A binder at this site has to cover nonpolar side chains while accommodating the charged and polar groups among them. The target, a bacterial polymerase nucleotidyl transferase domain-containing protein, presents leucine, valine, alanine and proline alongside arginine and histidine, across helices, loops and a strand. Variants of a nanobody (VHH) were ranked against this surface, each differing from the current lead by one change. All structures and effects on binding were calculated, and none was measured.

Target sequence: MLDLRPKDLTLLHDLIARHLPPAVAVWAYGSRVNGDAHDGSDLDVVLRGPDLQALPTGVASRFREALTDSNLPIFVDVHDWALLPASFHPRILTRYEVVRPGLAEAVAA

Starting nanobody sequence: ELQLVESGGGLVQAGGSLTVSCAASGRISSIDAMAWSRQAPGKERELVAGINWGDFTKYADTVKGRFTISRDNAKNTLYLQMNSLKPEDTAMYYCAALLLENVVLSGWELYWGQGTQVTVSG

Folding the sequences together gives this model.
């Protein structure tokens, strides 16, 4: 369960739907997933592109801009899975929430 | 509950064109993304094309430049325009919709139509 108010979850899902291609999966991790969050905690998000390849230039930065310009009251720390050090991947895989699945992955399942 | 009904499949000669449609009814305001998928005999199901609320699209490499996904929000209908059809495009074409069922749990469901057959003769 992702530790956000329902209003903020609704806004987050709307921003994802409007600003991220359907092939991009969105995972949350960190304190808001682990049960360690407070009202001011950042939301840690990792974007996972097709075949776990790096997202096209500008996709992540435009999404960060949309988050910043929104009424979402917390900072969302956005990373591209492919650009994270490989040593960081197991930490995310230990505990995460799927905020939005990638469409191709969802269809194949 | 969401219902998806495909139509427009049929037999077409190679090089021809065909449009398949998917009419959505019910919980349409909850749809995040829609897709066309296909499955040929003896093959795994594959994504053909997808479209989301912001009109971002994704196409399988095998159909780029030949197929176009679109939607008509007034009719709640998803379309796939298929041009320059090849025998390899022969498959059952399924409409799919990805819905957010539970905002708090980020619970997603994928709904499927019954499919429409497209057969391309060479």
């Amino acid at each position: 369960m992702l530790d956000l108010r329902p209003k903020d979850l609704t806004l987050l899902h709307d921003l994802i739907a409007r600003h991220l291609p359907p092939a991009v999966a969105v995972w949350a991790y960190g304190s808001r997933v682990n049960g360690d969050a407070h009202d001011g905690s950042d939301l840690d998000v990792v974007l996972r592109g097709p075949d776990l390849q790096a997202l096209p230039t500008g996709v992540a930065s435009r999404f960060r801009e949309a988050l910043t310009d929104s009424n979402l009251p917390i900072f969302v720390d956005v990373h591209d899975w492919a650009l994270l050090p490989a040593s960081f991947h197991p930490r995310i895989l230990t505990r995460y929430e799927v905020v939005r699945p990638g469409l191709a992955e969802a269809v194949a399942a | 509950e969401l219902q998806l009904v495909e139509s427009g499949g049929g037999l077409v000669q190679a090089g021809g064109s065909l449009t398949v449609s998917c009419a959505a009814s019910g919980r349409i305001s909850s749809i995040d993304a829609m897709a066309w998928s296909r499955q040929a005999p003896g093959k795994e199901r594959e994504l053909v094309a997808g479209i989301n609320w912001g009109d971002f699209t994704k196409y399988a490499d095998t159909v780029k430049g030949r197929f176009t996904i679109s939607r008509d929000n007034a009719k709640n209908t998803l379309y796939l325009q298929m041009n320059s059809l090849k025998p390899e495009d022969t498959a059952m074409y399924y409409c799919a919709a990805l819905l957010l069922e539970n905002v708090v749990l980020s619970g997603w469901e994928l709904y499927w139509g019954q499919g429409t057959q497209v057969t391309v003769s060479g």

Residues are numbered sequentially along each chain, not by an antibody scheme. Every change was made in the binder, whose variable loops are called CDR1, CDR2 and CDR3.

## Design 1: Ala33Ile

With Ala33Ile in CDR1, computed binding went up sharply, and this design replaced the starting nanobody as the current lead. Alanine had only grazed target Leu103, whereas isoleucine lay against target Pro22, Arg100 and Leu103. The larger, branched side chain probably filled a mostly nonpolar space that a methyl group left open. Binder Trp53 also gained a backbone hydrogen bond with target Ala17, although some packing elsewhere was lost.

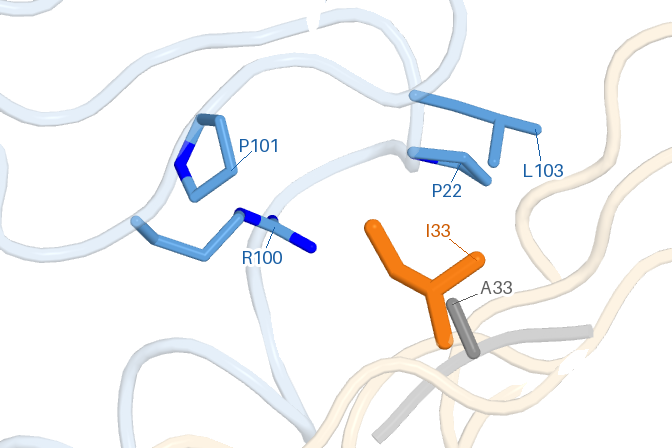
Ala33Ile, with the old side chain in gray, the new one in orange, and target Pro22, Arg100, Pro101 and Leu103 in blue. These views use one predicted model apiece and draw its polar contacts as dashes; only those that persist from model to model count as bonds in the text.

## Design 2: Asp32Ser

The neighboring change Asp32Ser was favored by the calculation and joined Ile33 in the current lead. Aspartate had touched target Ala17 and formed a salt bridge with target Arg100. Serine instead made a hydrogen bond to that arginine, and new contacts appeared elsewhere, including binder Phe56 with target Val59. A small neutral group may have served better because it costs less to remove from water than a carboxylate.

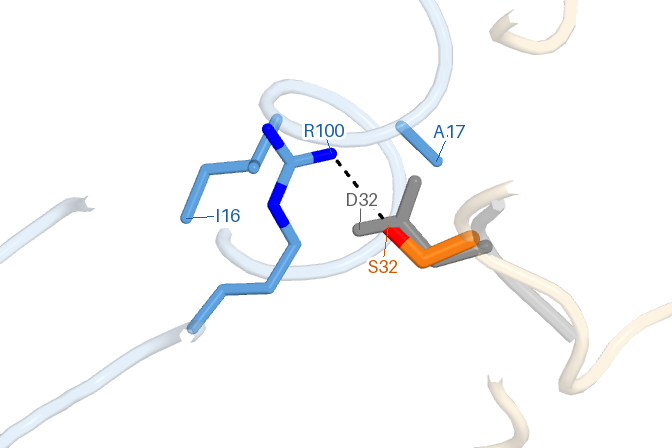
Asp32Ser beside target Ile16, Ala17 and Arg100.

## Design 3: Ile33Glu

Ile33Glu sent computed binding steeply down and was not kept. Isoleucine had rested against target Pro22, Arg100 and Leu103, but the variant could not be placed reliably on the target, leaving its contacts unknown. A charged side chain was plausibly a poor match for the proline and leucine, even with an arginine nearby.

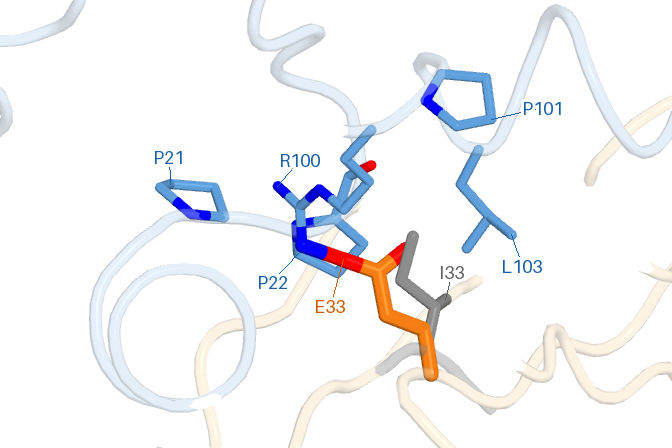
Ile33Glu with target Pro21, Pro22, Arg100, Pro101 and Leu103.

## Design 4: Leu110Phe

The calculation strongly disfavored Leu110Phe in CDR3, so leucine stayed. Phenylalanine preserved the contact with target Val107 and added target Leu103. In CDR2, however, binder Asn52 lost a hydrogen bond to the backbone of target Arg18, and binder Phe56 lost target Leu20 and Val59. The bulkier ring may have shifted how the whole nanobody sat.

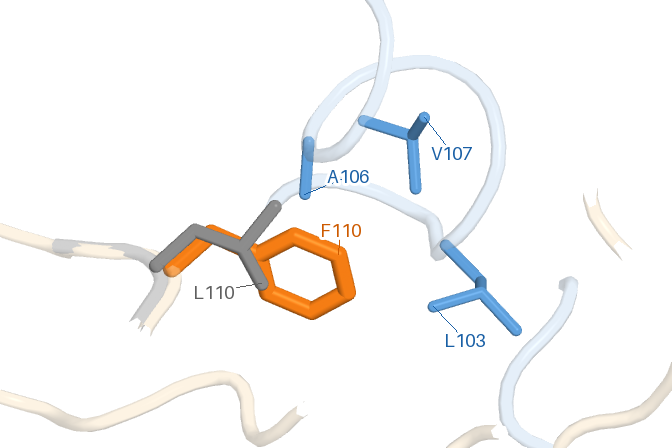
Leu110Phe near target Leu103, Ala106 and Val107.

## Design 5: Leu110Asp

Leu110Asp lowered computed binding greatly, leaving the current lead as it was. No dependable model of the complex emerged, so the new contacts could not be assessed. Leucine had met Val107 on a target helix, and a short, charged side chain would be expected to make a poor partner for that hydrocarbon surface.

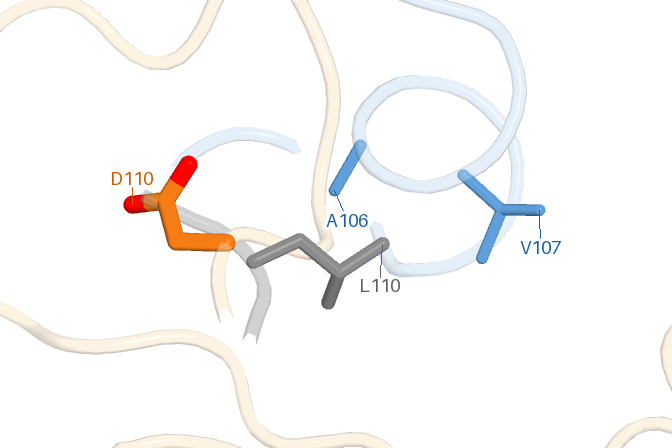
Leu110Asp laid onto the earlier design's pose, with target Ala106 and Val107.

## Design 6: Ile33Asp

Ile33Asp was heavily disfavored by the calculation and was dropped. Like isoleucine, aspartate reached target Pro22 and Leu103, and it formed a salt bridge with target Arg100. Binder Ser32 meanwhile lost its hydrogen bond to that arginine. The ion pair apparently could not repay the cost of placing a charge among nonpolar neighbors, consistent with the glutamate result.

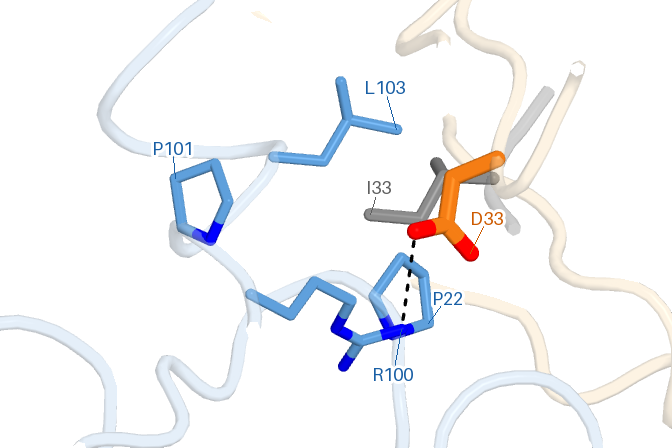
Ile33Asp among target Pro22, Arg100, Pro101 and Leu103.

## Design 7: Phe56Ile

Computed binding went down with Phe56Ile in CDR2, and phenylalanine was retained. Its ring had spanned target His19, Leu20, Pro21 and Val59, while isoleucine reached only His19 and Pro21. Binder Ser106 also parted from target Val99. A branched aliphatic group may have fitted this patch less well than a flat ring.

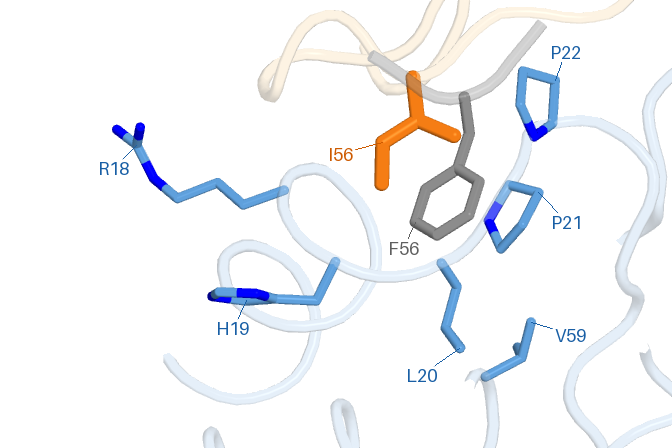
Phe56Ile facing target Arg18 through Pro22 and Val59.

## Design 8: Trp108Val

Trp108Val in CDR3 left computed binding about level and was not adopted. Tryptophan had contacted target His13, Val99, Arg100 and Pro101, with a hydrogen bond to the Val99 backbone. Valine kept only Pro101, while binder Leu100 gained a contact with target Arg100. The contacts do not readily explain why so much could be lost at so little cost.

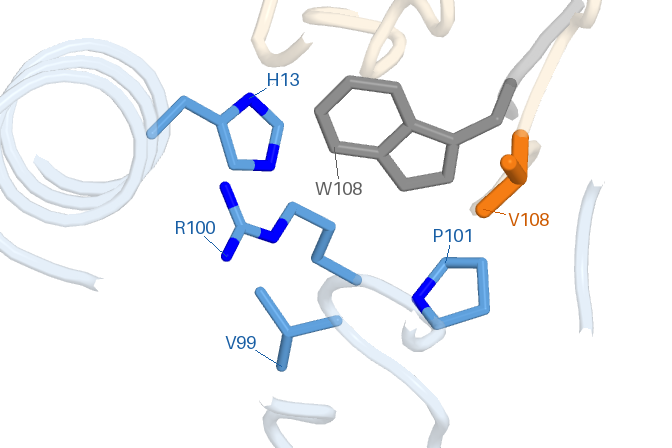
Trp108Val alongside target His13, Val99, Arg100 and Pro101.

## Design 9: Ile33Ala

The reversion Ile33Ala brought a large fall in computed binding, so isoleucine remained. Alanine still met target Leu103 but no longer reached target Pro22 or Arg100. This mirrored the first design, now with serine at binder position 32, and supported the inference that position 33 needed nonpolar bulk as well as an absence of charge.

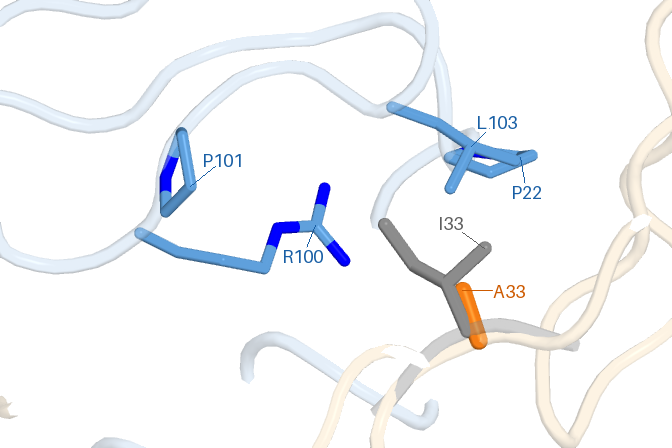
Ile33Ala with target Pro22, Arg100, Pro101 and Leu103.

## Design 10: Leu100Gly

Leu100Gly in CDR3 was strongly disfavored by the calculation and was set aside. Leucine had leaned against target His13. In the variant, the backbones of binder Gly100 and Gly107 formed hydrogen bonds to that histidine, while binder Val103 lost target Leu9 and binder Phe56 lost target Leu20 and Val59. The new bonds probably failed to offset the missing packing and the extra flexibility that glycine gives a loop.

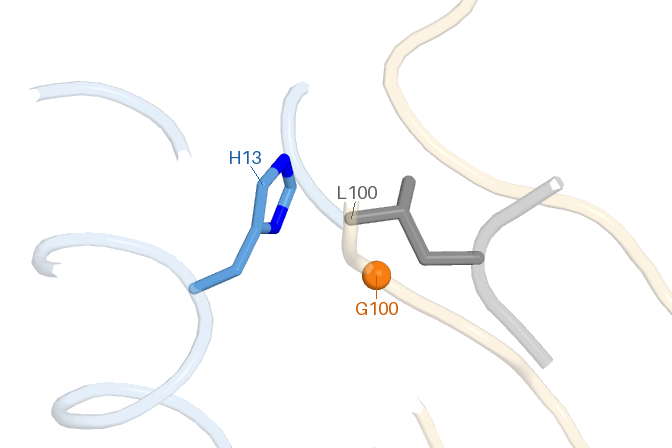
Leu100Gly next to target His13.

## Design 11: Ser32Glu

With Ser32Glu, computed binding dropped far below that of the current lead, which kept its serine. Glutamate gave up the hydrogen bond to target Arg100, formed no salt bridge in its place, and merely brushed target His13 and Ala17. Binder Asn52 and Trp53 lost hydrogen bonds to the backbone of target Arg18 and Ala17, respectively. The long, charged side chain seems to have unsettled the adjacent CDR2 contacts.

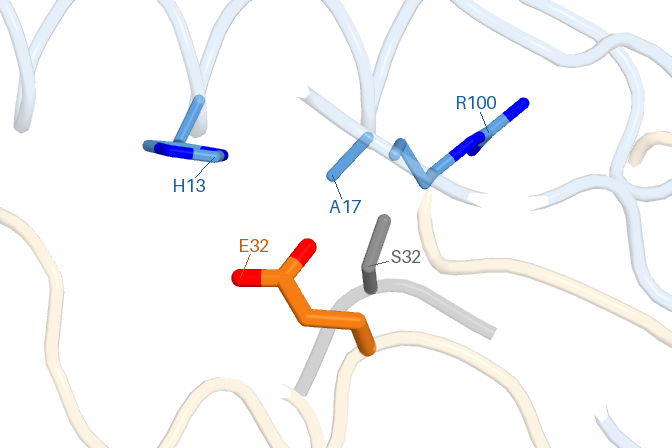
Ser32Glu near target His13, Ala17 and Arg100.

## Design 12: Trp108Tyr

Trp108Tyr raised computed binding and entered the current lead alongside Ser32 and Ile33. Tyrosine lost tryptophan's packing and hydrogen bond at target Val99, but stayed against target His13, Arg100 and Pro101 and added a hydrogen bond to His13. Binder Val103 also reached target Thr10. Since valine had roughly matched tryptophan, the gain more likely came from a well-placed hydroxyl than from size.

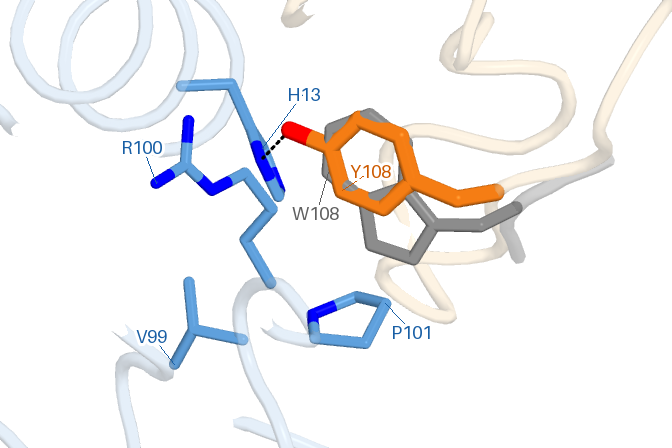
Trp108Tyr beside target His13, Val99, Arg100 and Pro101.

## Design 13: Leu110Phe with Tyr108 present

Leu110Phe, now made in the lead carrying Tyr108, was again strongly disfavored by the calculation and discarded. The ring kept target Val107 and added target Ala106, but binder Leu98 lost that alanine, and binder Val103 lost target Leu9 and Thr10. New hydrogen bonds elsewhere did not compensate. In both backgrounds, phenylalanine gained local contact while other contacts disappeared, suggesting that it was too bulky here.

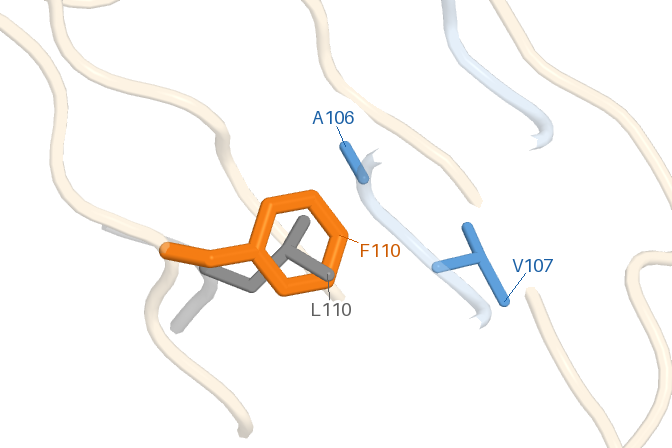
Leu110Phe with target Ala106 and Val107.

## Design 14: Leu98Trp

Computed binding went down sharply with Leu98Trp in CDR3, and the change was not carried forward. Leucine had touched target Arg100 and Ala106. Tryptophan kept the alanine but exchanged the arginine for target Pro101, and target Val107 lost binder Leu110 while gaining binder Leu47. The large indole may have altered how the nanobody met this helix.

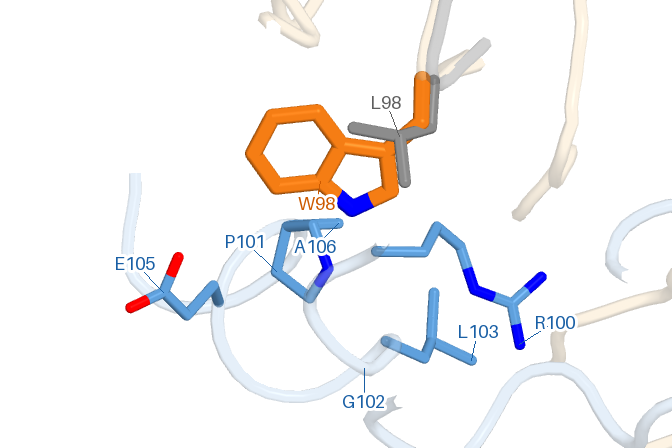
Leu98Trp facing target Arg100, Pro101, Leu103 and Ala106.

## Design 15: Ser32Met

The calculation disfavored Ser32Met, so serine stayed. Methionine lay against target Ala17 but did not replace the hydrogen bond to target Arg100, which also lost contact with binder Leu98. Together with aspartate and glutamate, this result suggested that the position suited a small, uncharged hydrogen-bonding group.

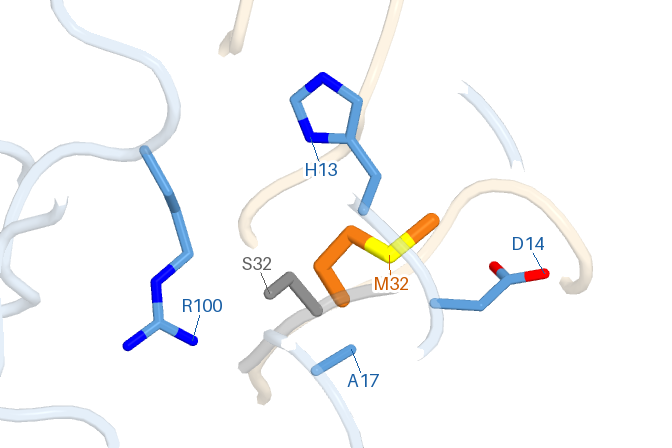
Ser32Met among target His13, Asp14, Ala17 and Arg100.

## Design 16: Phe56His

Phe56His made little difference to computed binding, and the current lead stood. Histidine retained target His19 and Pro21 but lost target Leu20 and Val59, while binder Asn52 gained a hydrogen bond to the backbone of target Ala17. Isoleucine had lost the same partners in an earlier lead and been disfavored. A flat aromatic ring may therefore have mattered more than reaching those residues.

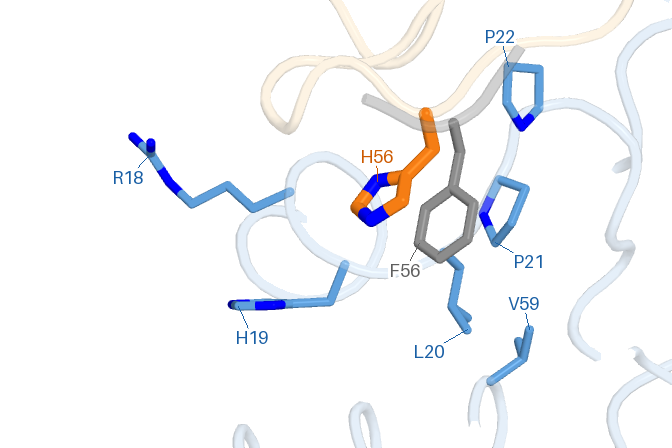
Phe56His alongside target Arg18 through Pro22 and Val59.

## Design 17: Trp53Leu

Computed binding was essentially unchanged by Trp53Leu in CDR2, and tryptophan was kept. Leucine preserved both the backbone-to-backbone hydrogen bond with target Ala17 and the packing against target Ala17 and Arg18. Elsewhere, binder Asn52 gained contacts while binder Ser32 and Phe56 lost some. The indole appeared dispensable, perhaps because the main chain supplied the hydrogen bond.

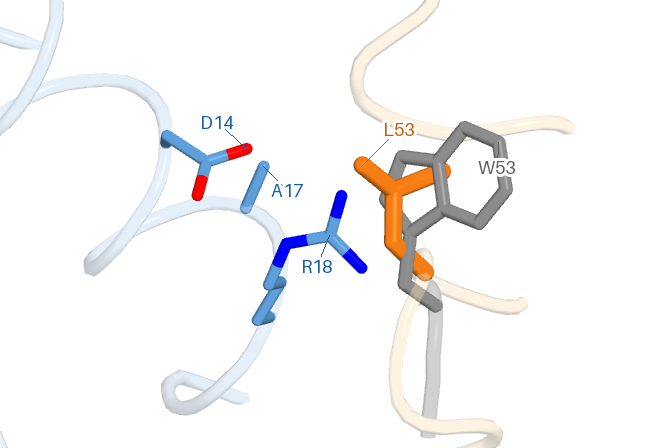
Trp53Leu near target Asp14, Ala17 and Arg18.

## The final design and the target's preferences

The best design overall was design 12, carrying Asp32Ser/Ala33Ile/Trp108Tyr. Its computed binding was far above that of the starting nanobody, and its interface was predicted with confidence.

Final nanobody sequence: ELQLVESGGGLVQAGGSLTVSCAASGRISSISIMAWSRQAPGKERELVAGINWGDFTKYADTVKGRFTISRDNAKNTLYLQMNSLKPEDTAMYYCAALLLENVVLSGYELYWGQGTQVTVSG

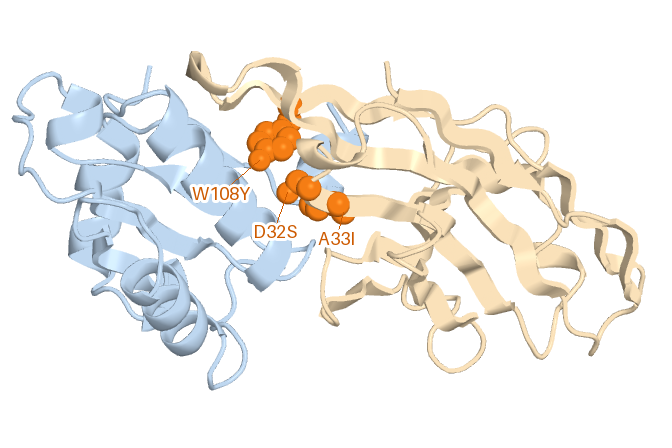
The whole final complex, with the target in pale blue, the binder in pale orange and the side chains changed by Asp32Ser/Ala33Ile/Trp108Tyr as orange spheres.

In CDR1, the predictions favored nonpolar bulk at position 33, where isoleucine met target Pro22, Arg100 and Leu103, and a small neutral partner for that arginine at position 32. In CDR2, they favored an aromatic ring at position 56 against target His19 and Pro21. Binder positions 52 and 53 supplied hydrogen bonds to the target backbone, with either tryptophan or leucine acceptable at 53.

In CDR3, the predictions favored tyrosine at position 108, hydrogen-bonded to target His13. They also preferred leucine to the alternatives tried at position 98, against target Arg100 and Ala106, at 100, against target His13, and at 110, against target Val107.

By the same calculations, the choices to avoid were acidic residues at binder positions 32, 33 and 110, methionine at 32, isoleucine at 56, large rings at 98 and 110, and the removal of side-chain bulk at 33 or 100. Overall, the predictions favored well-fitted nonpolar side chains and neutral hydrogen-bonding groups over charge pairing with the target's Arg100.